Target, a DUF4926 domain-containing protein from Deinococcus: MTEWTSYAAGMELLDTVRLNQDLPNKGLRAGAVGVIVEVYTSPDYAYEVEFVNDDGSTNVMLPLRQEQLDPM

Starting nanobody (VHH): QVQLVESGGGLVQAGGSLRLSCAASGLTYYIILTGWFRQAPGKEREFVAAISATGYLIYADSVKGRFTISRDNSKNTQYLQMNSLKPEDTAVYYCAAFVLDRDRVFGIDVYWGQGTQVTVSS

Predicted complex (target, then binder):
């Protein structure tokens, strides 16, 4: 709990999250499951999220905003 | 399912070094992140370090600059090099894997090893 204190809206490092929109130029669909690997607080909150590919290809990591993610 | 086997714990003097290993087996393809947590007596389990499937490195502030996580994908093994050890690092160290649950499309399960004791003496 100590190192995992929420920074905003209940999303923090190592939380599991779900993408809530398609990102076709990244090969991701709404519902894709990932893990937060970095939390950015400046200039605005953003999250580096690593997603597992469904088809066995290399995982995708990209920065996303809170509104693009649902908590799990 | 994923099975994790830790090794490398022991007793070491303050200022010393240890290297922990965690070998993963089973359905390891769906591992999104592996890492280490630790628990000292009377305290909650706390995050130490992790490496994601793409190689992104994450460290707790208390270990940055002293601990290094790495991975050998050919052996499905990740390592924690612990340098400049302090008595405050004394804990049971648990390997953890965050794994996409194939039987439940929208879930991540966390698998744990049995733990390895690290004791740092003055």

The site combined nonpolar strand residues (L14, V33, V35, V37, V52, M61), the acidic E38 and E50, and a polar loop around D54. Binder residues in CDR1, CDR3 and the framework covered much of the nonpolar surface, while CDR2 hydrogen-bonded to both glutamates. Numbering is sequential along each chain, not an antibody scheme.

All structures and outcomes here were computed predictions, and none was measured at the bench. Each design added binder substitutions to the baseline, the best sequence so far, and was compared with it.

I31M+L33Y, both in CDR1, was a far poorer predicted binder and could not be placed reliably on the target. I31 had made no lasting contact, whereas L33 had rested on target L14. A tyrosine hydroxyl may have been costly to bury there, although I31M could also have contributed.

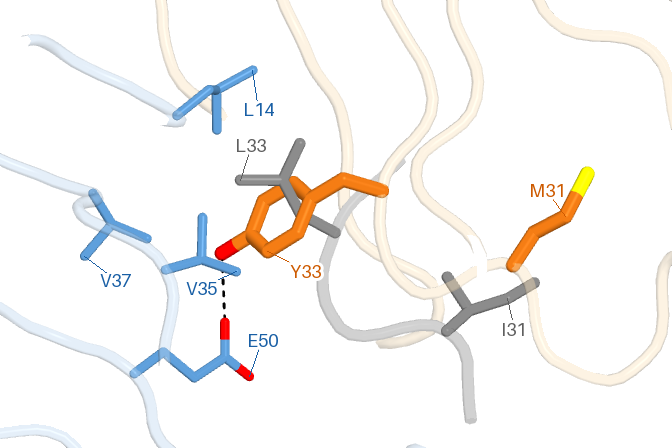
L33Y and I31M near target L14, V35, V37 and E50, with old side chains gray, new ones orange and target residues blue. The close-ups each come from a single predicted structure, whose polar contacts are dashed; a bond that most other predictions lack is treated as absent in the text.

L100G+I108Q in CDR3 underperformed in silico, again with no dependable binding geometry. L100 had covered target V33 and V52, and I108 had covered T16 and V33. Deleting one side chain and making the other polar plausibly stripped away too much hydrophobic contact.

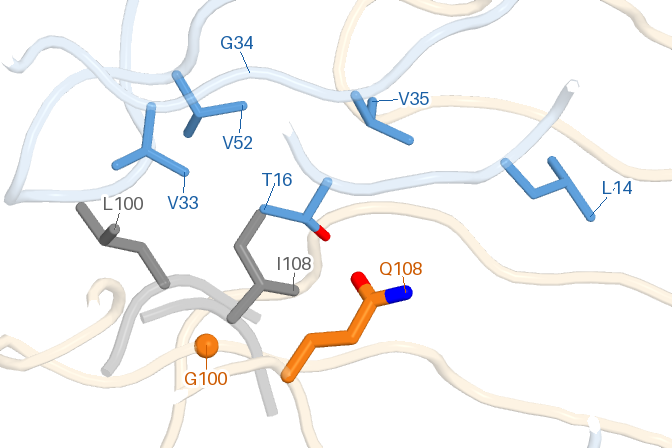
I108Q and L100G near target T16, V33 and V52.

L33F+T54S was a predicted gain and became the baseline. The larger F33 kept target L14 and reached V35. In CDR2, S54 preserved threonine's backbone and side-chain hydrogen bonds to target E50 but gave up its packing on E50 and N59. The binder also shifted: Y30, A50 and I108 picked up target D54, L14 and M72, respectively, while I32 and Y56 lost packing on the glutamates. Better nonpolar coverage may have helped, but neither substitution could be credited alone.

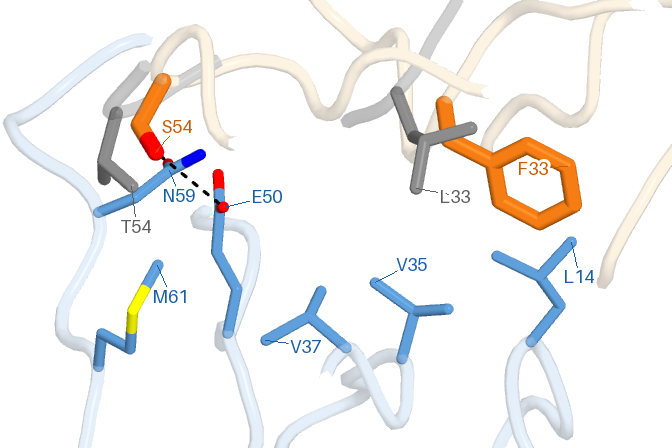
T54S and L33F with target L14, V35, E50 and N59.

S54T+I108V made no real difference in silico, so the baseline stayed. Threonine kept the hydrogen bonds to target E50 and regained its packing on E50 and N59, while V108 touched T16 and M72 as isoleucine had. Both positions seemed to tolerate a methyl group more or less.

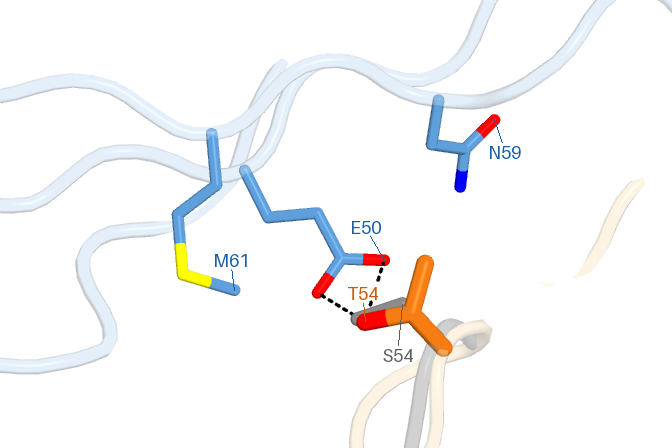
S54T beside target E50, N59 and M61.

I32W+L100M produced a large predicted loss. I32 in CDR1 had sat against target T16, V35 and V52, and tryptophan traded T16 for V33 and G34. M100 only grazed V52, where leucine had covered V33, V52 and D54. Binder S54 gained target T58, but I108 lost M72. The bulky indole may have crowded CDR3, or methionine may simply have fitted less well.

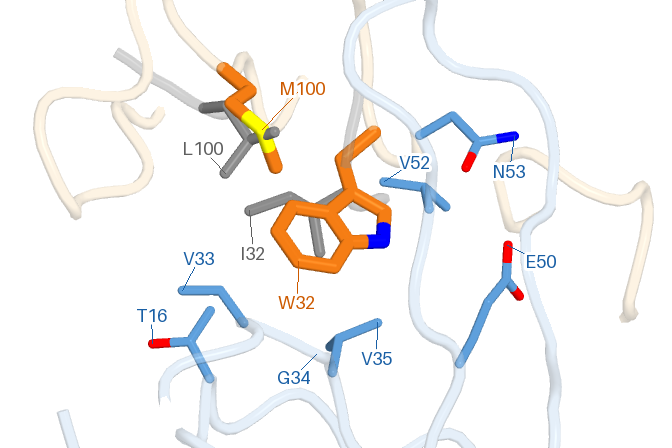
I32W and L100M among target T16, V33, G34, V35 and V52.

A53Y+G107F was predicted to be harmful. In CDR2, alanine had only brushed target E50 and N59, and tyrosine packed on N59. F107 in CDR3 hardly reached target M72, and binder L100 came off V52. The rings added little contact and may have disturbed existing packing.

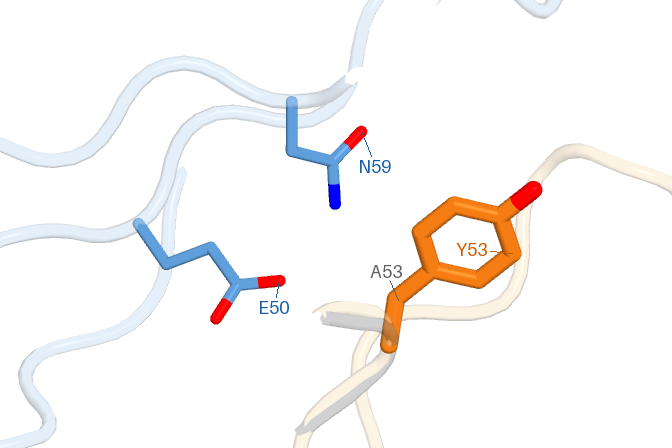
A53Y beside target E50 and N59.

I32F+L100F was a poorer predicted binder. F32 exchanged target T16 for G34 and E50, and F100 kept V52 but lost V33 and D54. Binder Y30 moved from target D54 to V52 and N59, while A50 and I108 lost L14 and M72. Branched aliphatic side chains appeared to fit this surface better than the pair of rings.

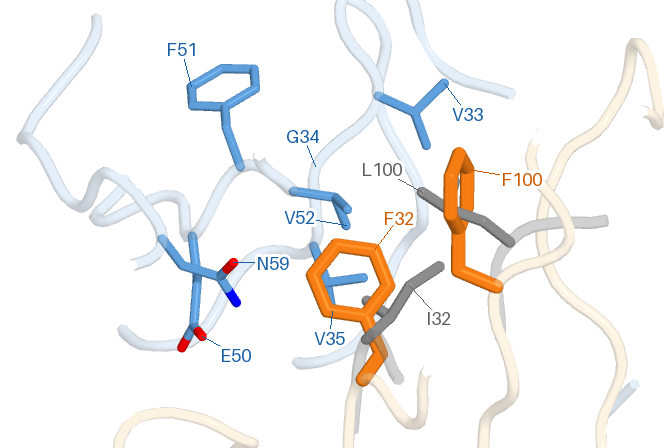
I32F and L100F with target V33, G34, V35, E50 and V52.

F33Y+F106D underperformed badly in silico and yielded no trustworthy complex. F33 had covered target L14 and V35, while F106 in CDR3 had packed on V33 and made a backbone hydrogen bond to R18. Both substitutions brought polar groups to nonpolar contacts. Tyrosine at 33 again accompanied a large predicted loss, though it was never tested alone.

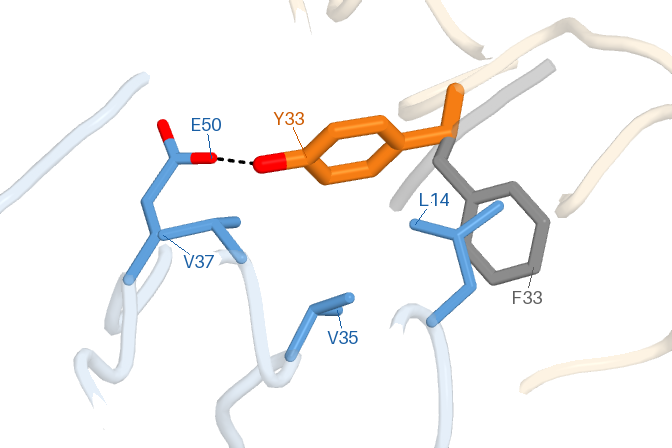
F33Y near target L14, V35, V37 and E50.

A53P+G107Y was predicted to be very harmful. Like alanine, proline merely skimmed target E50 and N59, and Y107 found no stable partner. Binder I58 gained target L14 while L100 lost V52. These modest changes did not explain so large a drop, though both substitutions restricted backbone freedom and may have strained the loops.

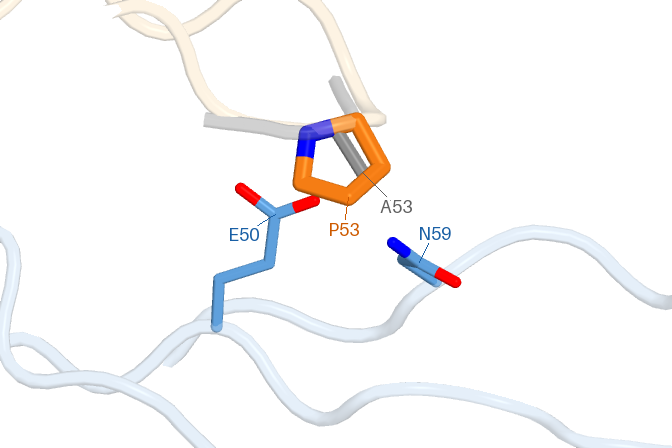
A53P beside target E50 and N59.

F33L+F106I was predicted to be harmless but no improvement, and was not kept. L33 held target L14 without V35, and I106 held V33 without the hydrogen bond to R18. Binder Y30, A50 and I108 lost target D54, L14 and M72, but framework F37 and F47 gained L14 and L13, and R102 hydrogen-bonded to the D54 backbone. The trades apparently balanced, so neither phenylalanine looked essential.

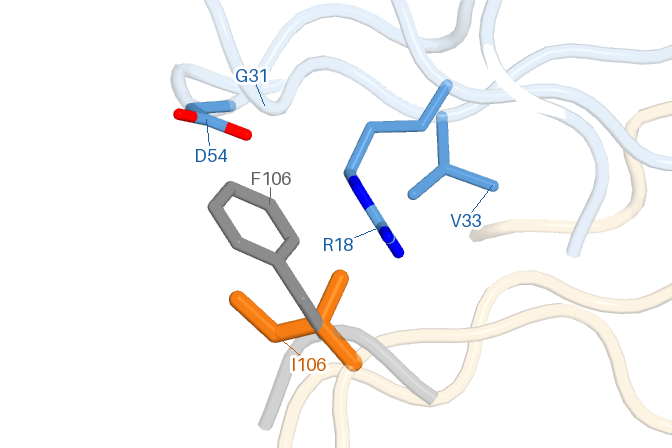
F106I with target R18, G31, V33 and D54.

Y30N+Y56H came out as a predicted loss. Y30 in CDR1 had packed on target D54 and hydrogen-bonded to its backbone, whereas asparagine scarcely met V52 and N53. In CDR2, H56 kept tyrosine's contact with target V37 and its hydrogen bond to E38, even adding one to the V37 backbone, but lost M61. Polar contacts seemingly could not replace the packing of the larger rings.

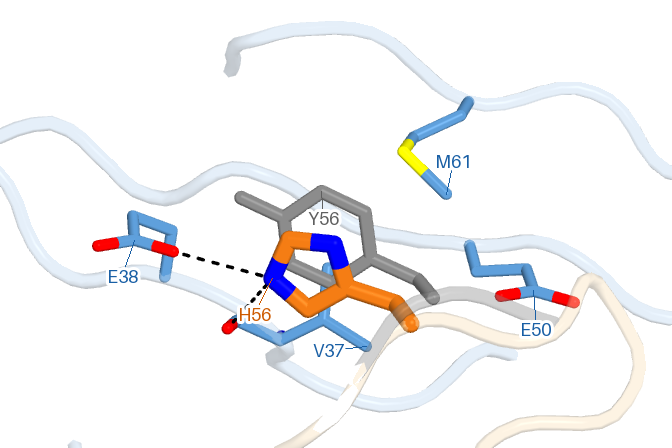
Y56H with target V37, E38 and M61.

A53K+L100H also underperformed in silico. The binder shifted, with K53 hydrogen-bonding to the backbone of target N53 and binder I58 gaining L14. H100, however, made only glancing contact with target V33 and left V52 and D54. Losing leucine's packing was a plausible cause, though the lysine could have shared the blame.

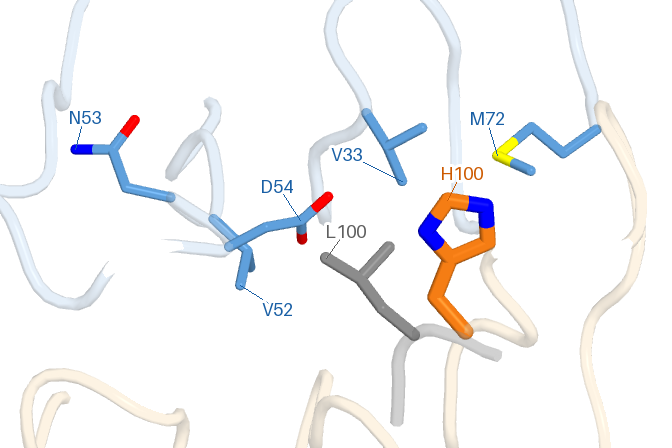
L100H near target V33, V52 and D54.

S54Q+Y56F was a much poorer predicted binder. Q54 packed on target E50 and N59 and kept the backbone hydrogen bond to E50, but lost the side-chain one. F56, lacking a hydroxyl, lost the bond to E38 along with the V37 contact, keeping only M61. Binder A53 gained a backbone bond to E50, which apparently could not make up for removing a hydroxyl partner from each glutamate.

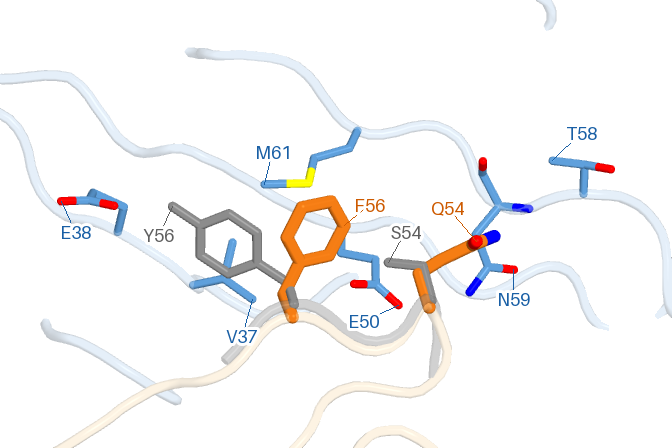
S54Q and Y56F with target V37, E38, E50, N59 and M61.

Y29D+A53G outperformed the baseline in silico and replaced it. CDR1 position 29 had no persistent contact before or after. G53 made a backbone hydrogen bond to target E50, which the baseline's alanine had only brushed, and binder R102 settled against D54. Glycine may have let CDR2 approach E50 more comfortably, consistent with the predicted losses in designs carrying tyrosine, proline or lysine there. An indirect effect of D29 remained possible.

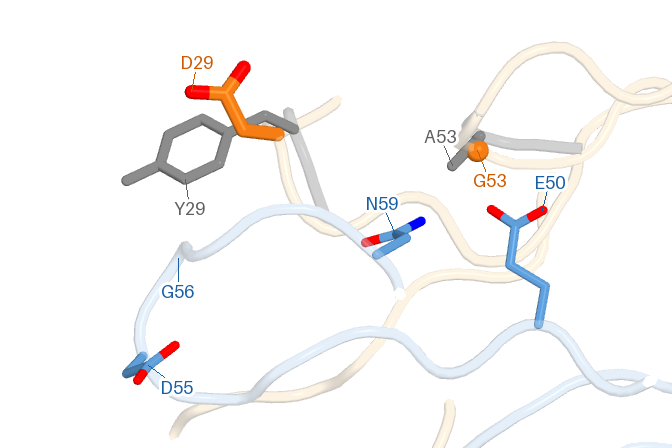
A53G and Y29D near target E50, D55, G56 and N59.

V105R+I108V in CDR3 was predicted to be helpful and was carried forward. Neither valine nor arginine at 105 engaged the target consistently. V108 kept target T16 and M72 but lost V33, and binder Y56 regained packing on E38. The contacts offered no clear explanation. Arginine might have complemented the acidic target from a distance, but its effect was not isolated.

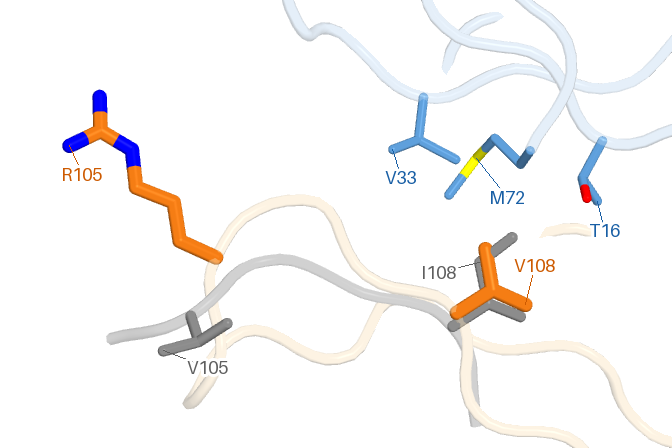
I108V and V105R near target T16, V33 and M72.

S52A+Y56H in CDR2 gave a predicted loss. Alanine could not make serine's hydrogen bond to target E50 and lay only loosely against it and V37. H56 packed on V37 and M61 but this time lost E38 altogether. Both glutamates again lost a hydrogen-bond partner, the likely cost.

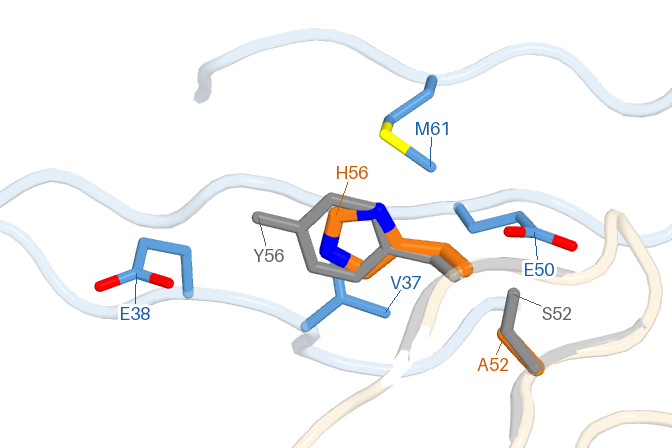
Y56H and S52A with target V37, E38, E50 and M61.

A50Q+F106I was a far poorer predicted binder, with no credible placement on the target. A50 in CDR2 had packed on target L14, and F106 had touched G31 and hydrogen-bonded through its backbone to R18. Since I106 had been tolerated earlier, suspicion fell on the larger, polar glutamine beside L14, although the background sequence had changed.

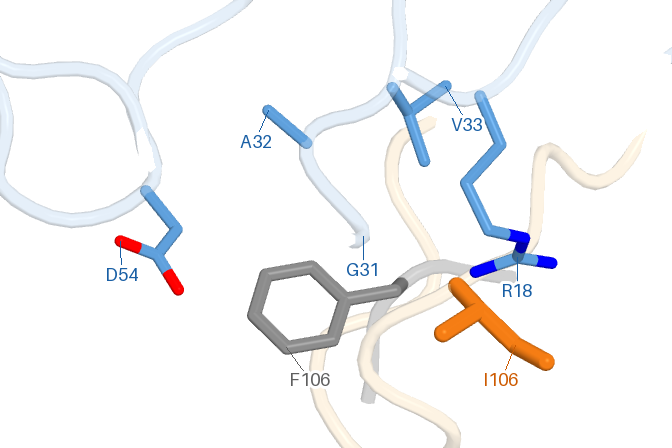
F106I laid onto the baseline's pose, with target R18, G31, V33 and D54.

The best design overall carried Y29D+L33F+A53G+T54S+V105R+I108V. It was a far better predicted binder than the start, though its modelled interface was only moderately confident.

Final nanobody: QVQLVESGGGLVQAGGSLRLSCAASGLTDYIIFTGWFRQAPGKEREFVAAISGSGYLIYADSVKGRFTISRDNSKNTQYLQMNSLKPEDTAVYYCAAFVLDRDRRFGVDVYWGQGTQVTVSS

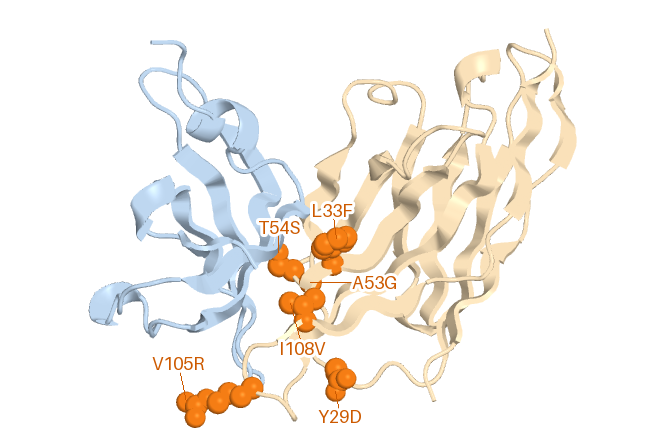
The whole final complex, with the target pale blue, the binder pale orange and side chains that differ from the start as orange spheres.

For this target, the predictions favored well-fitted nonpolar packing alongside hydrogen bonds to the two glutamates. Target L14 suited phenylalanine or leucine at binder position 33, supported by F47 and a small A50. The valine-rich surface suited the binder's branched I32 and L100, with valine or isoleucine at 108 against target T16 and M72. Binder Y30 and R102 met target D54, and position 106 suited a hydrophobic residue, phenylalanine in the final design.

In CDR2, the predictions favored serine at 52, glycine at 53 and serine or threonine at 54 around target E50. Binder I58 covered target L13 and V37, and tyrosine at 56 supplied both a ring for V37 and M61 and a hydroxyl for E38.

Because substitutions came in pairs, the cautions apply to patterns more firmly than to single residues. The predictions disfavored polar groups at binder positions 33, 50, 106 and 108, aromatics at 32 and 107, larger residues at 53, every replacement tried for L100, and removal of the hydroxyls facing target E38 and E50.